The target was an RGS domain-containing protein from Bilateria.

Target sequence: SGRAGADEVLAWGRSFERLVRSPTGRAHFRHFLRGEFSEDNLLFWLACEELRAGTDDTSLPERMRTIYEEYISILSPREVSLDSRAREAINEGMEEPGVGTFDEAQQQIYMLMQRDSYPRFLASEHYRSLLQGAPDKSTAAVSQDSRPVNPRRR

Starting minibinder sequence: DEFEAKLLAVLRQKIQKRLKQAARALGAGMDPEEVAKLEEKLERASERMMEELAEEIKKNGFSESSLEELFAEMFDEVIEEVLSD

Here is the predicted structure of the unmutated complex.
């Protein structure tokens, strides 16, 4: 299933890297960020990860332009806040495409989330509820149908 | 002119987002009354910012890099003004 076990939820509290590299962890963190109006920081970071993981150099310029239009351009409502140095590096890289074009901006946004949003997530009622209600790893592997999500389901 | 209206709508949305982020960050530790006053100051400043952006676009037209620079400078000024009170 997609549920995180108690050990995984605890690991999120010890490492921002573990949180954002977990698909389930990202879903919870994204939900928290939506309430803080900063969800686009995580989405940008993830888009950059996906760009780097891709191996098709033919589509690289198109994939870079998609990221730029969605998260970098002043015309985008999802623009992330970057300093001028990071913007200059991106603008230069858009003229001579490379997989590393967004690396500095991605790191800047990662560090911002780690220093700002992440501590508040760990202090949030959302995360505290996960710690109390996280399924035991041994029972989480048993069956999806045995886990109540809605008292009336099934 | 339709482009200008759409651009201003996007800029307003971005200002609103940035102001909500700023209100949350600056209001940490404040009681609800203080947060409400902070939000009111930020909202009034955002309306001035929108007026200035609209006038700048009308006067000098659209340039993505110029607008990015102007937006960042004006937002910094709004935050400084609100904090100086």
């Amino acid at each position: 299933s997609g549920r995180a076990g108690a050990d995984e939820v605890l690991a999120w509290g010890r490492s921002f890297e573990r949180l954002v590299r977990s698909p389930t962890g990202r879903a919870h963190f994204r939900h928290f960020l939506r309430g803080e109006f900063s969800e686009d920081n995580l989405l940008f970071w993830l888009a950059c990860e996906e760009l780097r993981a891709g191996t098709d150099d033919t589509s690289l310029p198109e994939r870079m332009r998609t990221i730029y239009e969605e998260y970098i351009s002043i015309l985008s409502p999802r623009e992330v806040s970057l300093d001028s140095r990071a913007r200059e590096a991106i603008n230069e890289g858009m003229e001579e495409p490379g997989v590393g074009t967004f690396d500095e901006a991605q790191q800047q946004i990662y560090m911002l989330m780690q220093r700002d949003s992440y501590p508040r997530f760990l202090a949030s009622e959302h995360y505290r509820s996960l710690l109390q209600g996280a399924p035991d790893k041994s029972t989480a592997a048993v069956s999806q149908d045995s886990r109540p999500v809605n008292p009336r389901r099934r | 002119d339709e482009f200008e209206a759409k651009l201003l709508a996007v800029l307003r949305q971005k200002i609103q987002k940035r102001l909500k982020q700023a209100a949350r960050a600056l209001g940490a530790g404040m009681d609800p009354e203080e947060v409400a006053k902070l939000e009111e100051k930020l909202e009034r400043a955002s309306e001035r910012m929108m007026e200035e952006l609209a006038e700048e676009i009308k006067k000098n037209g659209f340039s993505e890099s110029s607008l990015e620079e102007l937006f960042a400078e004006m937002f910094d000024e709004v935050i400084e003004e609100v904090l100086s009170d």

All structures and effects on binding described here were computed, and none was measured.

The first step mutated lysine 17 to aspartate in the binder's first helix. Lys17 had formed a salt bridge with the target's Asp40 and a hydrogen bond to the backbone of its Pro77. The mutation likely disfavored complex formation, according to the prediction. The variant could not be placed reliably on the target, plausibly because a short, negative side chain would repel Asp40 and could not donate the hydrogen bond.

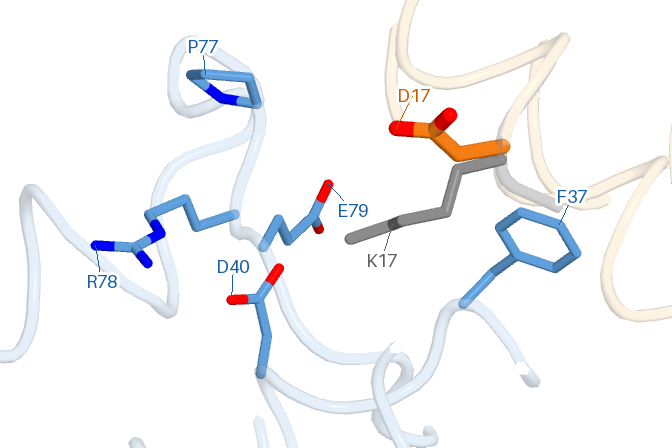
Lysine 17 to aspartate, overlaid on the earlier pose near the target's Asp40 and Pro77, with the old side chain gray, the new one orange and target residues blue. Each close-up shows one of several predicted models, with close polar atoms joined by dashes; some don't hold up in repeat predictions, and the text doesn't count them.

The next step changed glutamine 21 to tyrosine, one turn along the same helix. Gln21 had rested against the target's Phe37 and hydrogen-bonded to its backbone. Predicted binding was essentially unchanged. Tyr21 lay against the target's Glu36 and hydrogen-bonded to its Asp116 and Arg120, while the binder's Arg24 lost contact with Glu36. The gains and losses may have canceled, and the mutation was not kept.

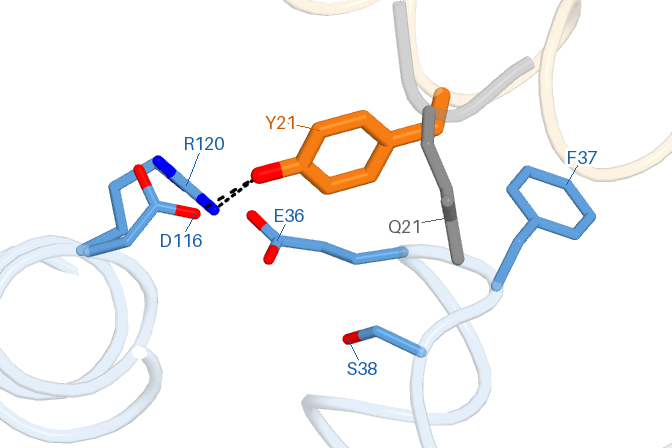
Glutamine 21 to tyrosine, with the target's Glu36, Phe37, Asp116 and Arg120.

Phenylalanine 62 to tyrosine altered a binder loop residue that had made no consistent contact with the target. The computed verdict was that affinity probably differed little. Tyr62 settled against the target's Ile74, but this contact apparently added little, and phenylalanine was retained.

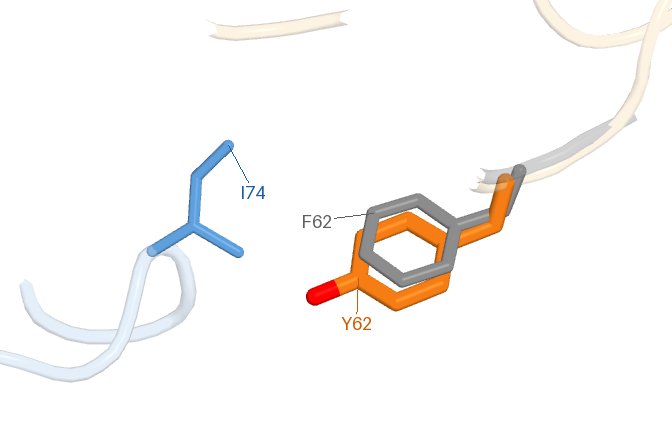
Phenylalanine 62 to tyrosine beside the target's Ile74, with the old binder overlaid on the new pose.

In the binder's third helix, glutamate 64 to alanine removed a side chain that had hydrogen-bonded to the target's Ser73 and leaned on its Ile74. In the model, this likely left complex formation unaffected. Ala64 only grazed Ile74, which suggested that the glutamate's contacts were dispensable in this design. With nothing gained, Glu64 stayed.

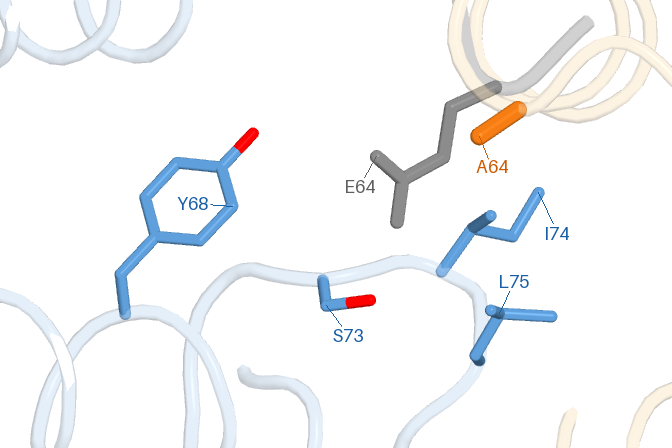
Glutamate 64 to alanine, near the target's Ser73 and Ile74.

Lysine 17 to phenylalanine then put an aromatic ring in place of the amine that bridged to the target's Asp40 and bonded to the Pro77 backbone. It was predicted to hurt binding, and no dependable pose emerged. Phenylalanine, like aspartate, could supply neither a positive charge nor a side-chain hydrogen bond donor, which probably explained both results.

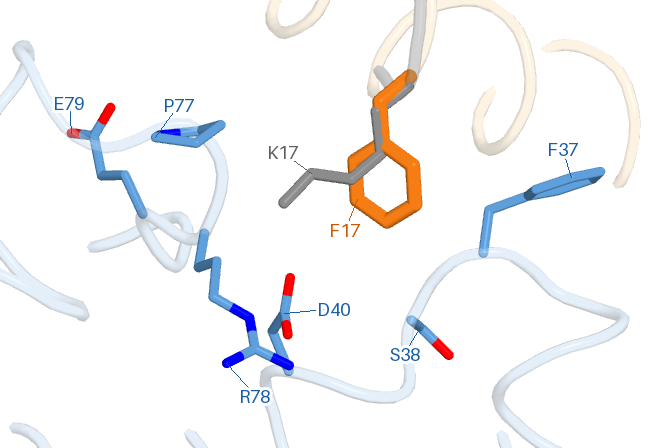
Lysine 17 to phenylalanine, overlaid on the earlier pose near the target's Phe37, Asp40 and Pro77.

The neighboring binder position was changed from arginine 18 to isoleucine. Arg18 had formed a salt bridge with Glu79 in a target loop. The calculation pointed to a probable loss in affinity. The variant's position on the target was uncertain, perhaps because a short hydrocarbon side chain offered the carboxylate no partner.

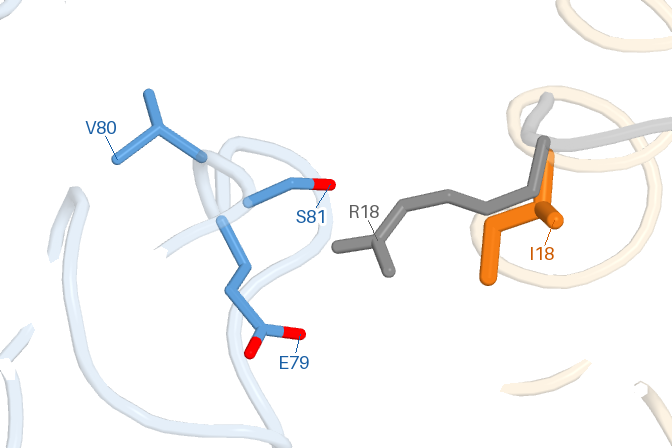
Arginine 18 to isoleucine, with the target's Glu79, Val80 and Ser81.

Arginine 18 to glutamine replaced the same partner of the target's Glu79 with a neutral, polar residue. This mutation was predicted to disfavor complex formation. Again the model found no convincing arrangement, suggesting that polarity could not substitute for the arginine's charge or reach.

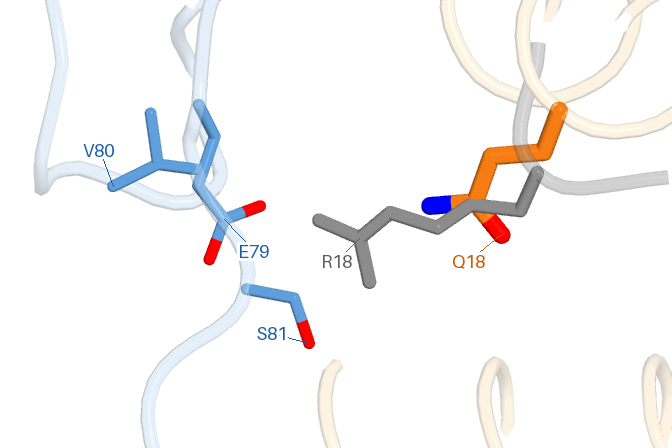
Arginine 18 to glutamine, with the target's Glu79, Val80 and Ser81.

The following step concerned glutamine 13 to tyrosine in the binder's first helix, where Gln13 had lain against the target's Pro77. It was predicted to help binding. Tyr13 kept that contact, and the binder's Phe3 now met the target's Leu75. Aromatic faces stack well on proline rings, so tyrosine probably covered Pro77 more effectively than a flexible amide had. This variant became the best design so far.

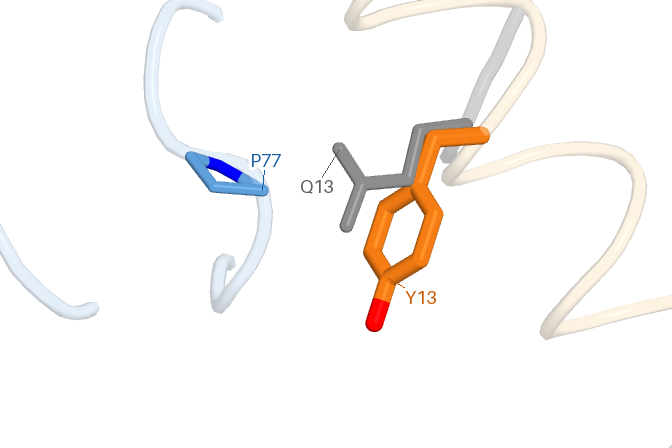
Glutamine 13 to tyrosine, beside the target's Pro77.

On that background, lysine 20 to tyrosine replaced a first-helix residue that had rested on the target's Phe37. The modelled result was a probable loss in affinity. Tyr20 touched both Glu36 and Phe37, and the binder's Leu67 reached the target's Ile74, but Phe3 left Leu75. The binder's Arg24 formed a salt bridge with Glu36 while approaching the target's like-charged Arg120. That repulsion, or the removal of a positive charge near Glu36, may have outweighed the added packing. Lys20 was retained.

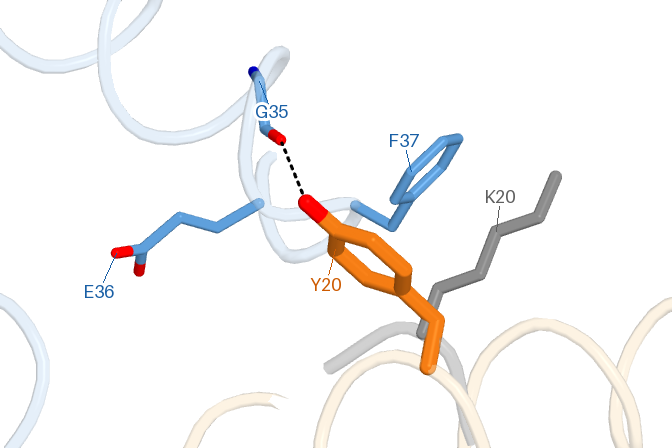
Lysine 20 to tyrosine, with the target's Gly35, Glu36 and Phe37.

Glutamate 68 to glutamine neutralized a residue in the binder's third helix. Glu68 had touched the target's Ile74 and Arg87 and formed a salt bridge with the latter, but it also sat close to the target's negative Glu79. In the prediction, the mutation likely favored complex formation. Gln68 preserved the packing and hydrogen-bonded to Glu79 and the backbone of the target's Ile72. The binder's Glu64 gained a hydrogen bond to the Ile74 backbone, and Leu67 came against Ile74. Exchanging repulsion for hydrogen bonding appeared to be worth more than the salt bridge, and Gln68 joined Tyr13 in the best design so far.

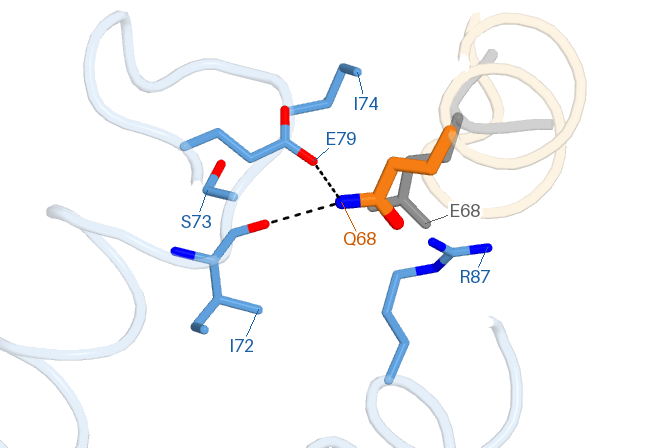
Glutamate 68 to glutamine, among the target's Ile72, Ile74, Glu79 and Arg87.

Attention next fell on lysine 14 to glutamine in the binder's first helix. Lys14 had hydrogen-bonded to the target backbone at Ile74 and Ser76, lain along Pro77 and formed a salt bridge with Glu79. The mutation was predicted to hurt binding severely. Gln14 kept the backbone bonds but lost the salt bridge and the proline contact, and the binder's Phe3, Phe62 and Glu64 lost packing against Leu75 or Ile74. New contacts from its Val10 to Leu75, and from its Lys17 and Arg18 to Glu79, did not compensate. The lysine's charge and length therefore seemed important for seating the binder on this loop, and it was kept.

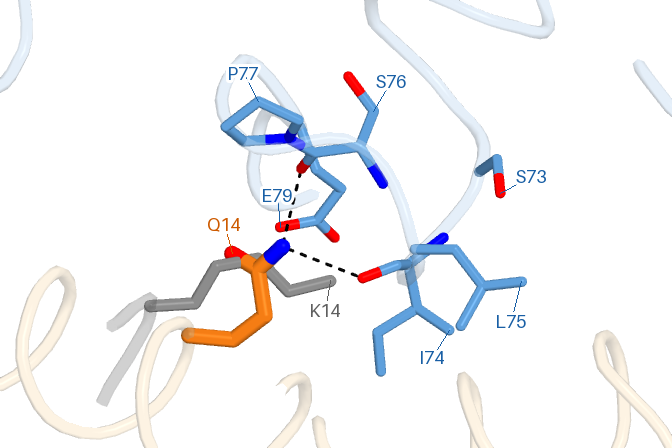
Lysine 14 to glutamine, with the target's Ile74, Ser76, Pro77 and Glu79.

Lysine 17 to glutamate reversed the charge of the binder residue that paired with the target's Asp40 and the Pro77 backbone. The computed reading was a probable large loss in affinity. No reliable pose was obtained. Although longer than aspartate, glutamate would likewise oppose Asp40, and all the substitutions here were consistent with a need for a positively charged hydrogen bond donor.

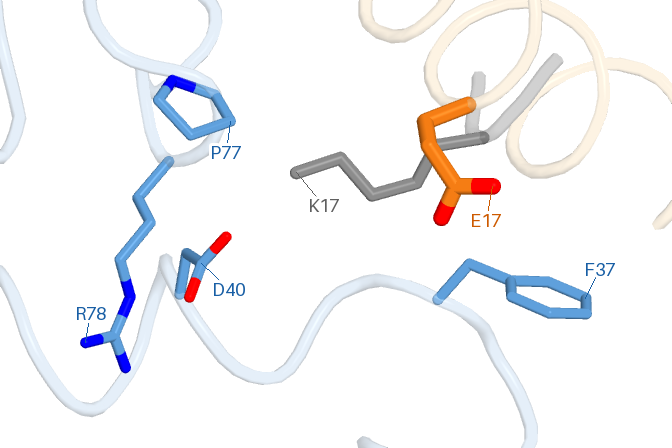
Lysine 17 to glutamate, near the target's Asp40 and Pro77.

Arginine 18 to glutamine was then revisited in the binder carrying Tyr13 and Gln68, where Arg18 only brushed the target's Ser81. The prediction was that it likely disfavored complex formation. Gln18 made a hydrogen bond to Ser81, so the direct contacts did not explain the decline. A longer-range attraction between arginine and Glu79 would fit all the results at this position, and Arg18 remained.

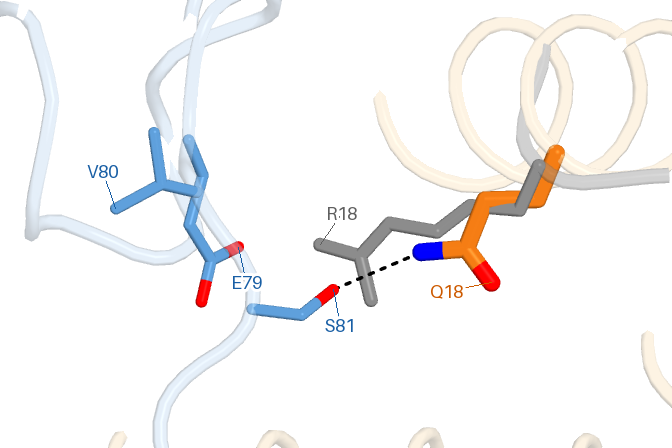
Arginine 18 to glutamine in the updated binder, with the target's Glu79 and Ser81.

Glutamine 68 to lysine placed a positive charge in the binder's third helix. Gln68 had hydrogen-bonded to the target's Glu79 and Ile72 backbone and rested on its Ile74 and Arg87. The mutation was predicted to weaken binding. Lys68 kept the Ile72 and Ile74 contacts and formed a salt bridge with Glu79, but it no longer touched Arg87, and the binder's Glu64 lost its hydrogen bond to Ser73. Between Glu79 and Arg87, either charge would presumably meet a repelling neighbor, whereas the neutral glutamine, which was retained, could suit both.

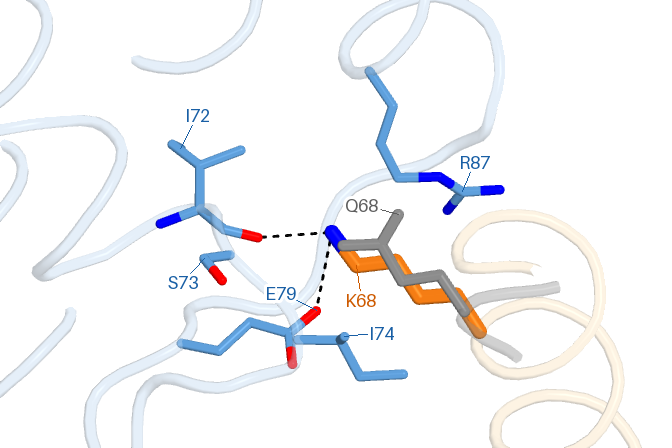
Glutamine 68 to lysine, among the target's Ile72, Ile74, Glu79 and Arg87.

Arginine 24 to lysine conserved the charge of a residue further along the binder's first helix. In the best design so far, Arg24 had hydrogen-bonded to the backbone of the target's Gly35 and touched its Phe37. The calculation indicated a probable gain in affinity. Lys24 lay against the target's Glu36 instead. The contacts gave no clear explanation, although the slimmer side chain may have fitted more easily beside that acidic residue. The mutation was carried forward.

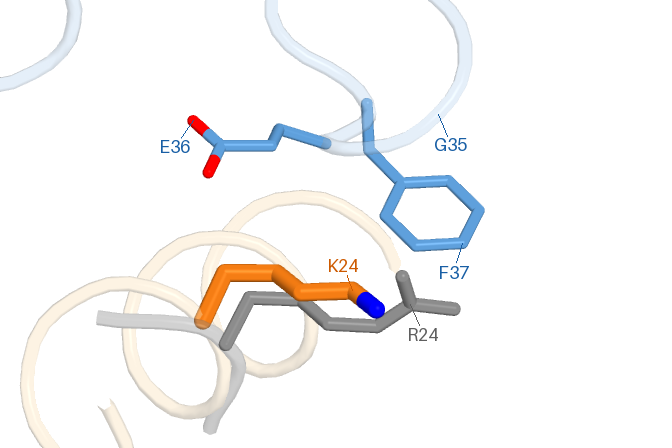
Arginine 24 to lysine, with the target's Gly35, Glu36 and Phe37.

Valine 10 to leucine enlarged a hydrophobic residue of the binder's first helix that had rested on the target's Leu75. As modelled, this likely left complex formation unaffected. Leu10 reached both Leu75 and Pro77, and the binder's Lys14, Phe62 and Phe71 gained packing on the same target loop. However, Phe3 left Leu75, and hydrogen bonds from Glu64 to the Ile74 backbone and from Gln68 to Glu79 disappeared. These changes seemed to balance, and valine was kept.

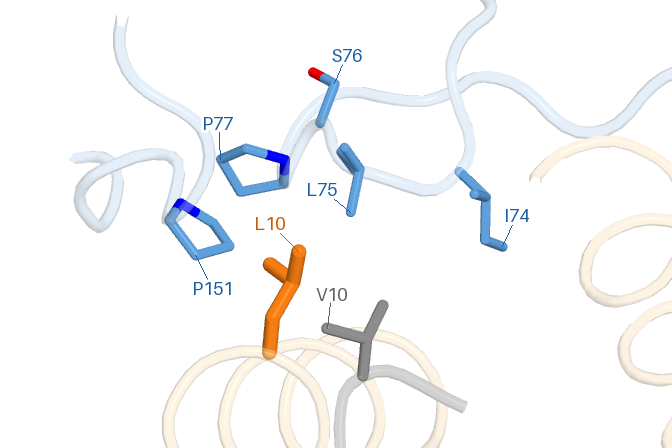
Valine 10 to leucine, near the target's Leu75 and Pro77.

The best design overall combined glutamine 13 to tyrosine, glutamate 68 to glutamine and arginine 24 to lysine. It was predicted to bind far better than the starting design, and its interface was modelled with confidence.

Final minibinder sequence: DEFEAKLLAVLRYKIQKRLKQAAKALGAGMDPEEVAKLEEKLERASERMMEELAEEIKKNGFSESSLQELFAEMFDEVIEEVLSD

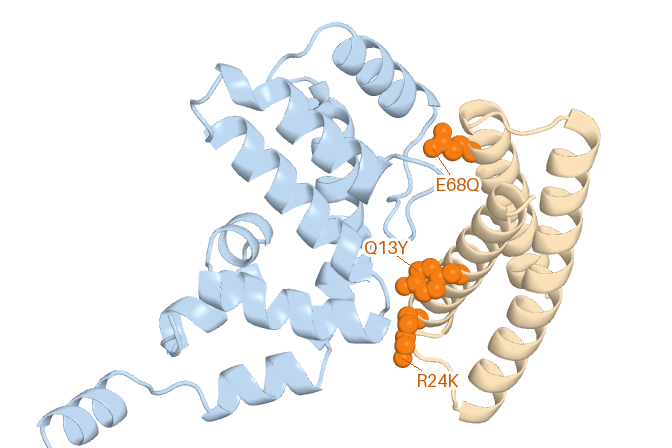
The whole final complex, with the target pale blue, the binder pale orange and the side chains that differ from the start as orange spheres.

Taken together, the predictions favored a binder that held the target loop from Ser73 to Glu79 while matching the charges around it. Positive side chains on the first helix carried much of the interface: Lys14 paired with the target's Glu79 and loop backbone, Lys17 paired with Asp40, and Arg18 lay near Glu79 and Ser81. The predictions also preferred an aromatic ring at binder position 13 against Pro77, a neutral amide at 68 between Glu79 and Arg87, and lysine over arginine at 24 beside Glu36. The binder's Phe3, Val10, Leu11 and Phe62 gave hydrophobic cover to the target's Leu75 and Ile74, while the substitutions tried at 10, 21, 62 and 64 made little predicted difference. The changes to avoid, by these calculations, were removing the positive charge at 14, 17 or 18, placing either charge at 68, and introducing tyrosine at 20.